# Remodelling a nanobody interface on a bacterial DUF4280 domain

The target is a DUF4280 domain-containing protein from Bacteria; the name marks a domain of unknown function. Structures and outcomes alike are computed here, and none has been tested by experiment.

Target sequence: MGSFILQFGCTILCPHGGVTNVVTTNSRVRVSGSFALLATDTYTITGCPFTTPAGSHPCVTIQWQNEAKRVKVSGNPVLLQTSIGLCKAADGVVQGTALITGVQTRVRGM

The site combines strand residues T11, L13, C14, G17, V19, T46, L99, I100 and T101 with loop residues P15, H16, G47, C48, P49, F50, T51, S56 and P58. It therefore offers a nonpolar patch, small residues and stretches of backbone. The binder is a nanobody, numbered sequentially along the chain shown.

Starting nanobody sequence: EVQLVESGGGLVEAGGSLRLSCVASGLTSNTLMLAWFRQVPGQEREFVSHIILIFGSTYYADSVKGRFTISRDNAKNAMYLQMNELKPDDTAVYYCAARNFTNTGSGGYKAYDFWGQGTQVTVSS

This is the structural model for those sequences.
Amino acid sequence: MGSFILQFGCTILCPHGGVTNVVTTNSRVRVSGSFALLATDTYTITGCPFTTPAGSHPCVTIQWQNEAKRVKVSGNPVLLQTSIGLCKAADGVVQGTALITGVQTRVRGM
Amino acid sequence: EVQLVESGGGLVEAGGSLRLSCVASGLTSNTLMLAWFRQVPGQEREFVSHIILIFGSTYYADSVKGRFTISRDNAKNAMYLQMNELKPDDTAVYYCAARNFTNTGSGGYKAYDFWGQGTQVTVSS
Repeated sequence: MGSFILQFGCTILCPHGGVTNVVTTNSRVRVSGSFALLATDTYTITGCPFTTPAGSHPCVTIQWQNEAKRVKVSGNPVLLQTSIGLCKAADGVVQGTALITGVQTRVRGM
Repeated sequence: EVQLVESGGGLVEAGGSLRLSCVASGLTSNTLMLAWFRQVPGQEREFVSHIILIFGSTYYADSVKGRFTISRDNAKNAMYLQMNELKPDDTAVYYCAARNFTNTGSGGYKAYDFWGQGTQVTVSS
């Protein structure tokens, strides 16, 4: 049955409220009028306020899991609403999973 | 413009409870989250709790988890901090803060765009 494809313009946050900005290489495949997001695009988190006792430790990037197995753009899997975004600090520590909303509800993929 | 007004501070005995209110006006679709911070003189503002508006998800500092509850009433444009089992170490000026989606700052309070005037909470032993 598949899951809804994530598109440019959806909202992706780390659990601490850092906002994700996406640089996509996809200029071909659209869902609901916006380009589909690829697992291989660049996902940068800004404004994460997370701190530890040692000081500021913000999430800065996302590593994706459970991306589409069948739907690809130029060999790159698209992201689905069910994909898991691991939010990482600059030292590589995973600090939670991404919160995703604003996903279009017309187009599914596997 | 976002404006934040805190109220509900006061003097309370250890083990007691207080409920702080923050009336928030001027919120827009660019407003991402609201938070509570606190400050003891001579120290930087310390994170207490936040709520992410579009998800309703909440997060707490370890020092207050299980004792404090953040909540929101959209109809009244208000955010609350229910503080239970108060300790003398909770004595501080409590601030309401708001952060826009567009804020690229990092590191605790520096990631917030708007601040209230603060309300004093004093917990006596």

In the starting model, CDR1 residues L32 and M33 lay against target G17, and L32 also met L13. In CDR2, H50 touched target H16, F55 covered L13, L99, I100 and T101, and Y59 sat against H16 and F50. In CDR3, the R99 side chain hydrogen-bonded to the backbone of target G17 and G47. F101 met T11, T104 met T46, and G108 formed a backbone-to-backbone hydrogen bond with P49. Each trial below altered the best design so far, called the parent sequence.

1. The first trial combined two CDR3 mutations, R99G and T104F. Together they were predicted to be severely damaging, and the parent sequence was kept. Before the change, binder R99 hydrogen-bonded to the backbone of target G17 and G47 and rested against G47, while T104 contacted target T46. Afterwards the model gave no reliable placement, so no new contacts can be described. Glycine has no side chain with which to replace arginine's bonds, which may have contributed, but the pair does not show how much of the harm came from T104F.

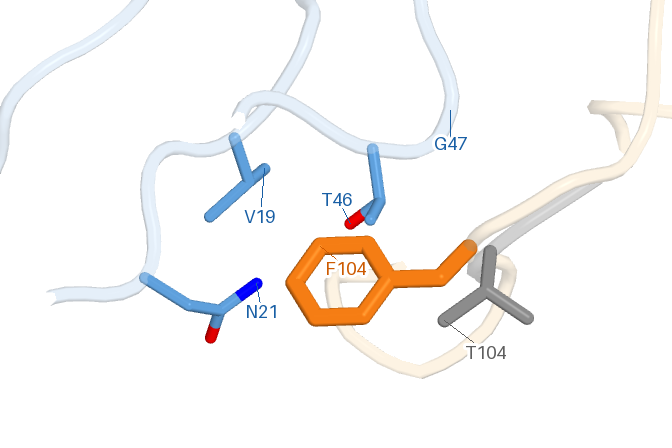
T104F laid onto the parent pose, with the old side chain in gray, the new one in orange and target residues V19, N21, T46 and G47 in blue. Each close-up shows one of several predicted models, with close polar atoms joined by dashes; the text counts only contacts that most of the models share.

2. Next came R99K in CDR3, alone. Predicted affinity rose by a large margin, and K99 became part of the parent sequence. The lysine side chain kept the hydrogen bond to the backbone of target G47 and the contact with that residue, but gave up the bond to G17. Other binder residues gained contacts: M33 with target H16, Y112 with P49, and T104 through a backbone-to-backbone hydrogen bond with G47. Lysine preserves the positive charge, and the inference is that one retained bond, with better contacts around it, served better than arginine's two.

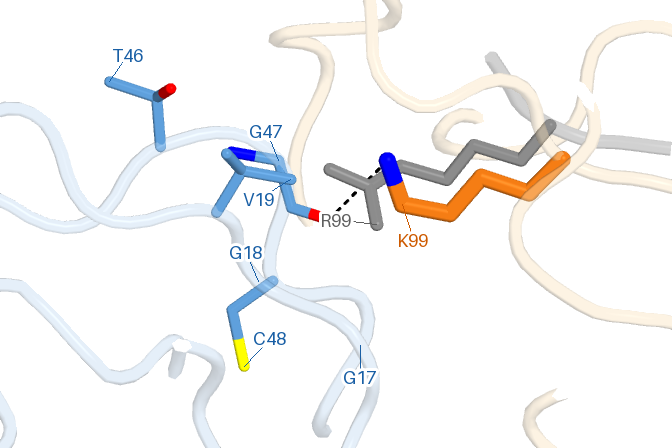
R99K beside target residues G17, G18, V19, T46, G47 and C48.

3. The third trial made the CDR2 mutation H50F. It was predicted to impair binding greatly, and H50 stayed. In the parent sequence, the H50 side chain hydrogen-bonded to the backbone of target P15 and lay against H16. F50 still met H16 but lost the bond, as expected of a side chain with no polar group. Whether that one loss accounts for so large a fall cannot be told from the contacts.

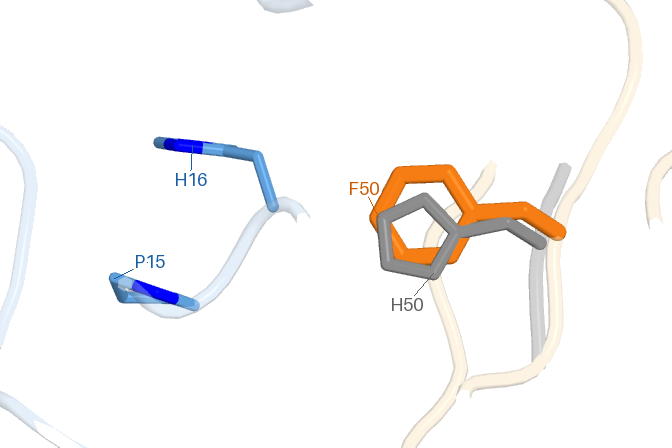
H50F beside target residues P15 and H16.

4. In CDR3, S106N was tried by itself. The mutation was predicted to be tolerated, with affinity essentially unchanged, and the parent sequence was retained. Both S106 and N106 rested against target P58. Two contacts elsewhere disappeared, the backbone bond between binder T104 and target G47 and the contact between Y112 and P49, yet the prediction hardly moved. One polar side chain had replaced another, which may be why so little changed.

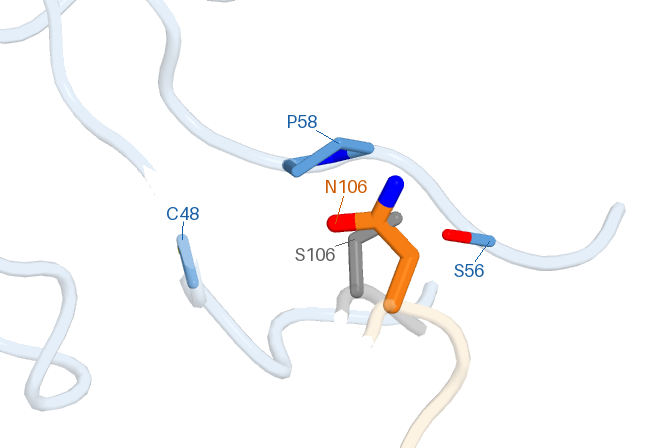
S106N beside target residues C48, S56 and P58.

5. F101Y and Y112L, both in CDR3, were then made together. Computed binding went down sharply, and neither mutation was carried forward. F101 had been in light contact with target T11, L13 and V19, and Y112 had rested against P49. The variant had no dependable modelled pose, so the fate of these contacts is unknown. Tyrosine adds a polar hydroxyl at position 101 and leucine removes an aromatic ring at 112; either could have hurt, and the trial does not separate them.

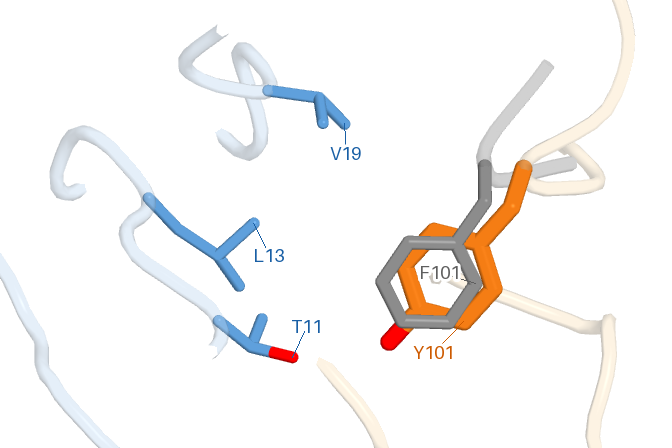
F101Y laid onto the parent pose, beside target residues T11, L13 and V19.

6. This trial joined S57V in CDR2 to K99R in CDR3. Predicted affinity was far lower, so S57 and K99 remained. Near the mutations the contacts looked richer: V57 lay against target L99, which S57 had only grazed, and R99 hydrogen-bonded to the backbone of both G17 and G47. The losses were elsewhere in CDR3, where T104 gave up its contact with target T46 and its backbone bond to G47, and S106 left P58. The local gains apparently did not repay those losses, though the blame cannot be divided between the two mutations.

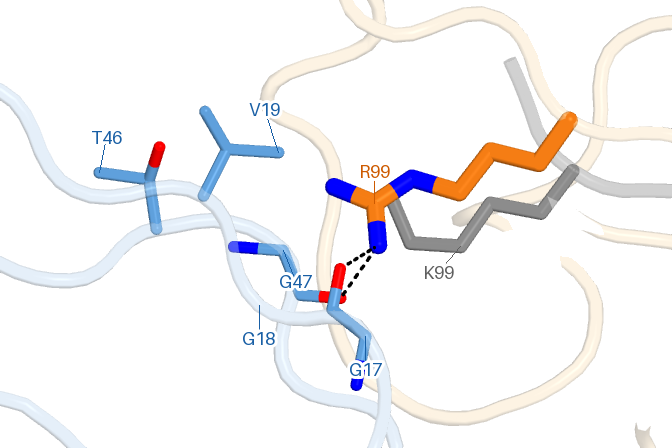
K99R beside target residues G17, G18, V19, T46 and G47.

7. L32N in CDR1 was paired with S106V in CDR3. The combination was predicted to be advantageous by a clear margin, and both mutations entered the parent sequence. L32 had lain against target L13 and G17; N32 instead used its side chain to hydrogen-bond to the backbone of G17. V106 kept the contact with target P58, and binder I52 newly met G17. A polar side chain beside open backbone and a nonpolar one beside proline are both reasonable matches, but the trial does not show which mutation brought the gain.

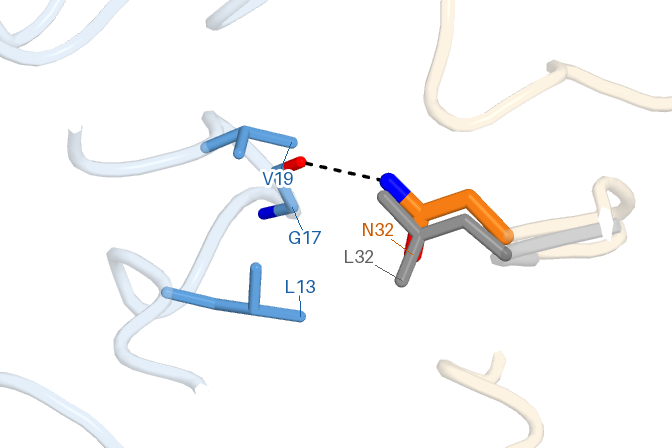
L32N beside target residues L13, G17 and V19.

8. M33Q in CDR1 and Y112L in CDR3 were tested as a pair. They were predicted to be highly damaging, and the parent sequence stood. M33 had touched target H16, G17 and P49, and Y112 had also met P49. No trustworthy arrangement of the variant emerged. Glutamine is more polar than methionine and may suit this contact less well, but Y112L changed the same neighbourhood, so the cause stays open.

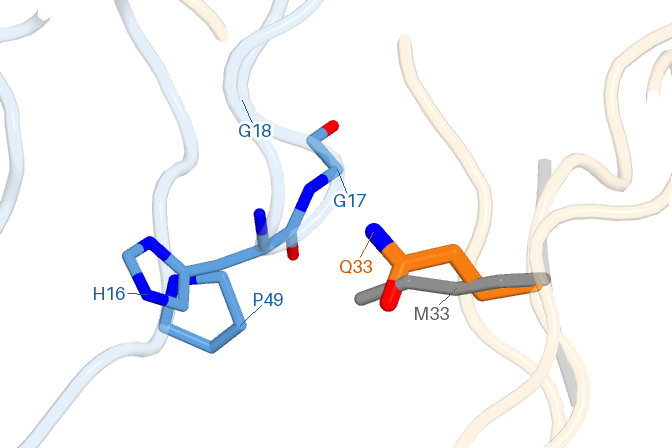
M33Q laid onto the parent pose, beside target residues H16, G17, G18 and P49.

9. H50F was then made again, alone, now in the parent sequence carrying N32, K99 and V106. Predicted affinity again fell steeply, and H50 was kept. This time the modelled binder took up a different pose. Instead of holding the backbone of target P15 and resting on H16, position 50 met L86 and T97, outside the original site. The contacts record the move but do not explain it.

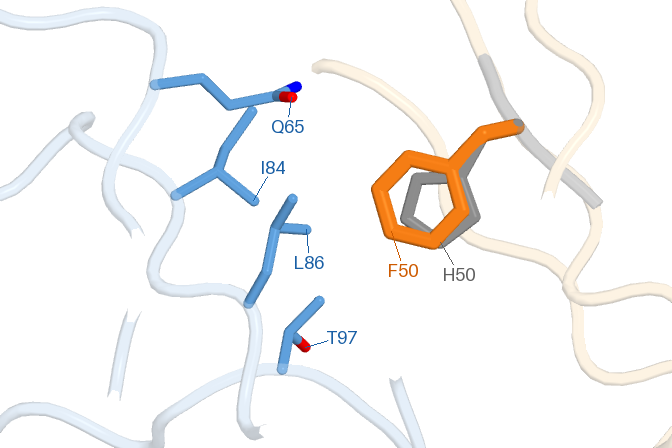
H50F, with the old binder laid onto the new pose, beside target residues Q65, I84, L86 and T97.

10. H50Y in CDR2 was combined with T104Q in CDR3. The pair was predicted to impair binding severely and was not adopted. Y50 reproduced both contacts of H50, the hydrogen bond to the backbone of target P15 and the contact with H16. Q104, by contrast, had no steady contact, whereas T104 had met target T46 and bonded to G47 through its backbone. Binder M33 also lost P49, and G107 lost its backbone hydrogen bond to S56. The visible damage lay away from position 50, but that does not prove H50Y harmless.

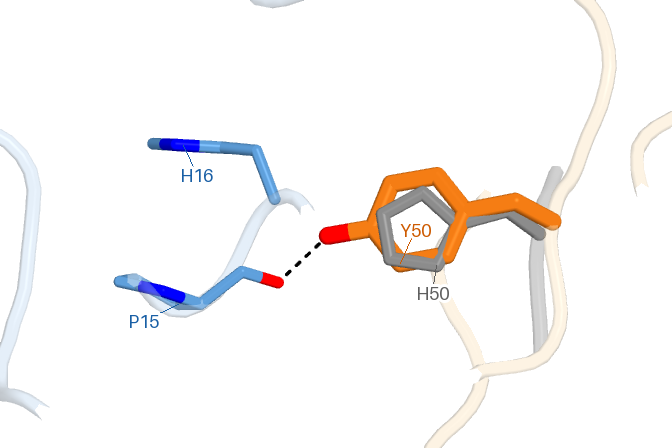
H50Y beside target residues P15 and H16.

11. The CDR3 mutation F101D was examined alone. Computed binding went down by a large amount, and F101 stayed. The phenylalanine had lain against target L13; D101 made only slight contact with V19, and the backbone bond between T104 and target G47 was lost. The likely reason is that a small, negatively charged side chain is a poor partner for nonpolar leucine.

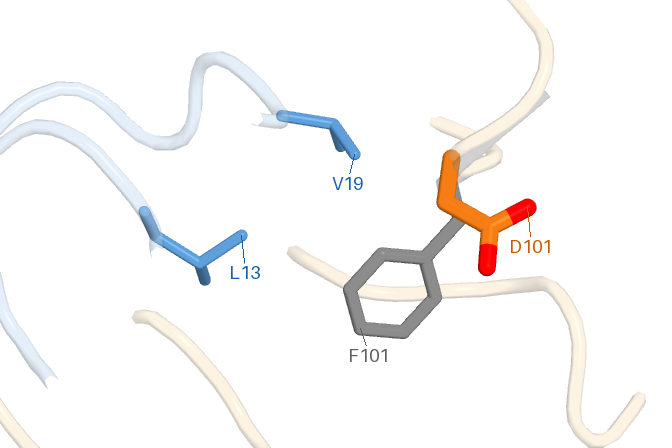
F101D beside target residues L13 and V19.

12. G107S, also in CDR3, was the only mutation in this trial. It was predicted to be strongly damaging, and the glycine was retained. In the parent sequence, the backbone of G107 hydrogen-bonded to target S56. With serine there, the model found no convincing pose. Serine is larger than glycine, and the added bulk may not have been accommodated, although without a reliable pose this remains a guess.

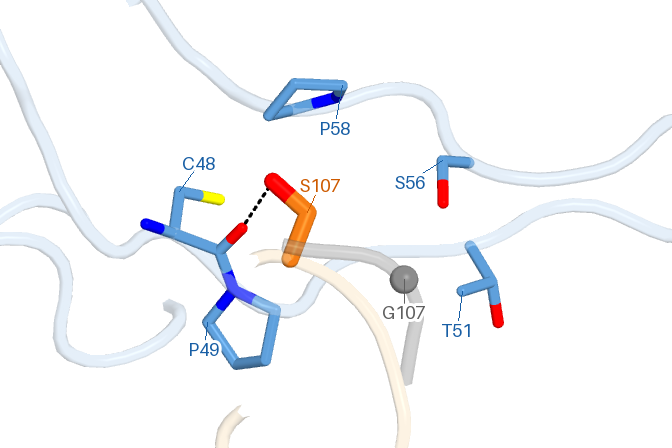
G107S beside target residues C48, P49, T51, S56 and P58.

13. At the neighbouring position, G108N was tried alone. Predicted affinity was much lower, and G108 remained. This glycine had joined target P49 by a backbone-to-backbone hydrogen bond. The variant could not be placed with any assurance, so the fate of that bond is unknown. Asparagine is much bulkier than glycine, and its size is a plausible source of the trouble.

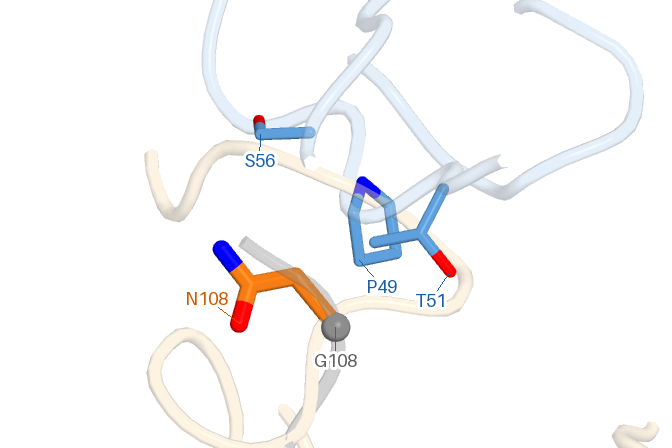
G108N laid onto the parent pose, beside target residues P49, T51 and S56.

14. F101R returned to position 101 with a single mutation. It was predicted to impair binding greatly, and the parent sequence was unchanged. R101 met target T11 in place of L13. Binder M33 lost its contact with P49, and T104 lost its backbone bond to G47. Aspartate and arginine carry opposite charges, yet both failed here in the model, which suggests that the shared loss of a nonpolar aromatic ring mattered more than the sign of the charge.

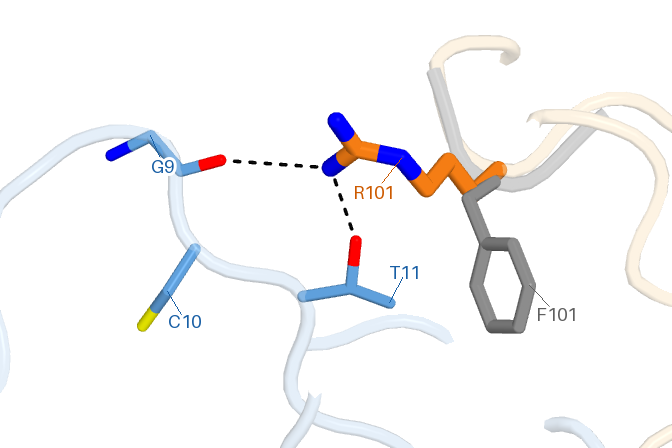
F101R, with the old binder laid onto the new pose, beside target residues G9, C10 and T11.

15. F55Y in CDR2 was joined to T104H in CDR3. Predicted affinity dropped heavily, and both original residues were kept. F55 had covered target L13, L99, I100 and T101, while T104 had contacted T46 and bonded to G47 through its backbone. The model offered no secure pose for the variant. Tyrosine's hydroxyl may be unwelcome against so nonpolar a patch, and histidine is larger than threonine, but the trial cannot tell the two effects apart.

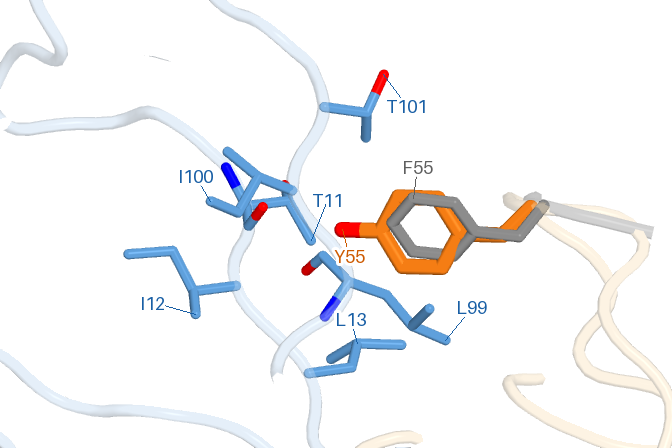
F55Y laid onto the parent pose, beside target residues T11, I12, L13, L99, I100 and T101.

16. Y59F in CDR2 and Y112T in CDR3 were introduced together. The pair was predicted to be severely damaging, and the parent sequence was kept. Y59 had rested against target H16 and F50, and Y112 against P49. The new complex was left without a pose worth interpreting. Y59F removes only a hydroxyl, while Y112T removes a whole aromatic ring; the second is the larger change, but its share of the harm was not isolated.

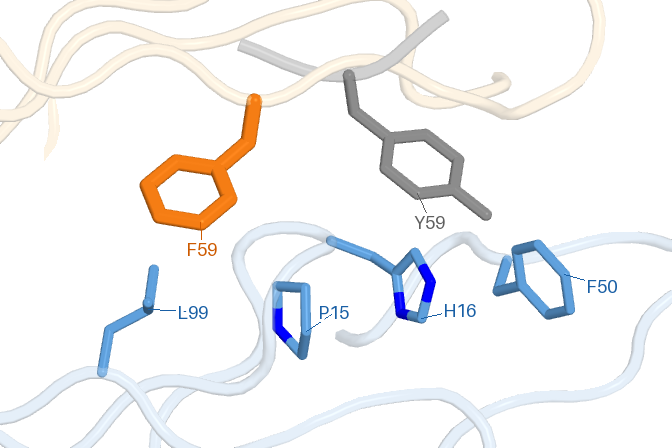
Y59F beside target residues P15, H16, F50 and L99.

17. Two CDR3 mutations, K99R and V106N, made up this trial. Computed binding fell markedly, and K99 and V106 were retained. K99 had hydrogen-bonded to the backbone of target G47, and V106 had lain against P58. No believable placement was obtained for the variant. Arginine keeps the positive charge of lysine, so charge alone does not explain the fall, and the contribution of asparagine at 106 cannot be separated.

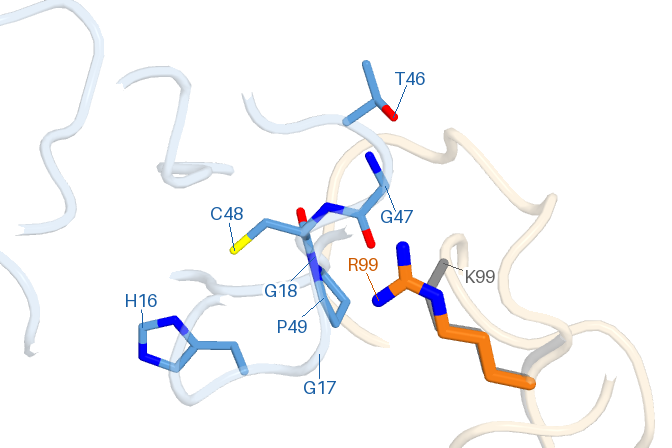
K99R laid onto the parent pose, beside target residues H16, G17, G18, T46, G47, C48 and P49.

18. H50F in CDR2 was made together with G105K in CDR3. The pair was predicted to improve binding clearly, and both mutations were carried forward. F50 kept the contact with target H16 but lost H50's bond to the backbone of P15. K105 touched G47 only lightly, much as G105 had touched G47 and C48. Elsewhere K99 and V106 both came to rest against G47, while Y112 left P49. H50F alone had failed in this same parent sequence, so its acceptance here depended on G105K. The contacts do not show how so slight a touch had that effect.

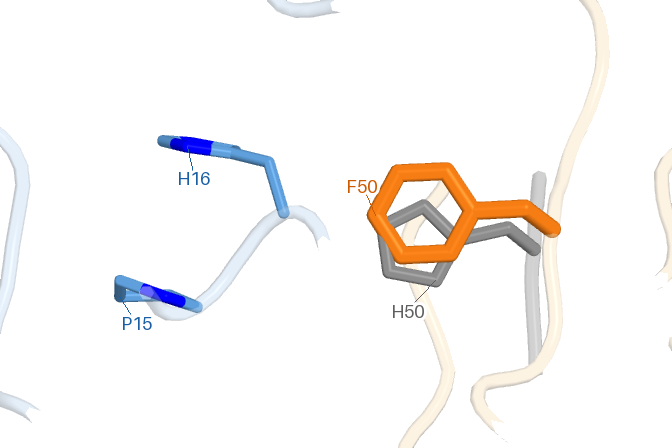
H50F beside target residues P15 and H16.

The best design overall was the product of this last trial. It differs from the starting nanobody by L32N, H50F, R99K, G105K and S106V, and its predicted affinity is far higher than the start's.

Final nanobody sequence: EVQLVESGGGLVEAGGSLRLSCVASGLTSNTNMLAWFRQVPGQEREFVSFIILIFGSTYYADSVKGRFTISRDNAKNAMYLQMNELKPDDTAVYYCAAKNFTNTKVGGYKAYDFWGQGTQVTVSS

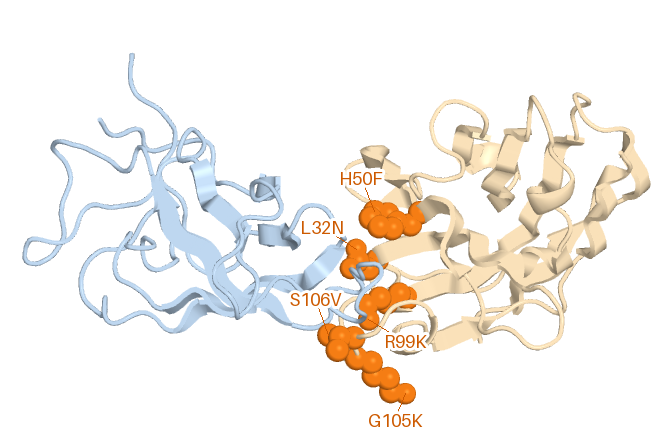
The whole final complex, with the target in pale blue, the binder in pale orange and the side chains that differ from the start as orange spheres.

What does this target want from a binder? The predictions favor a nonpolar aromatic ring at position 101, facing target L13, since aspartate and arginine each failed there alone. They also favor phenylalanine at 55, over L13, L99, I100 and T101, although its replacement was tried only alongside another mutation.

Position 99 favors lysine, which bonds to the backbone of target G47. Its advantage over arginine was isolated once, and both returns to arginine failed in company with other mutations. Positions 107 and 108 favor glycine, whose backbone bonds to target S56 and P49; a side chain at either was predicted to be costly. Threonine at 104 meets T46 and bonds to G47 through its backbone. Phenylalanine, glutamine and histidine all failed there, though always in pairs.

Asparagine at 32, reaching the backbone of G17, and valine at 106, against P58 and G47, are favored as a pair. Asparagine at 106 was neutral in place of serine, but failed in place of valine when K99R came with it. M33, against H16, G17 and P49, and Y59, against H16 and F50, are best left alone, on evidence that is suggestive rather than isolated. The same caution applies to Y112, whose contact with P49 is absent from the final model.

Position 50 carries the broadest lesson. Phenylalanine against target H16 was predicted to be harmful alone and helpful only with K105, so a mutation is best judged in the sequence that will carry it. What to avoid, on these predictions, is charge facing L13, bulk at the two glycines, and trust in a new local contact when contacts elsewhere are being lost.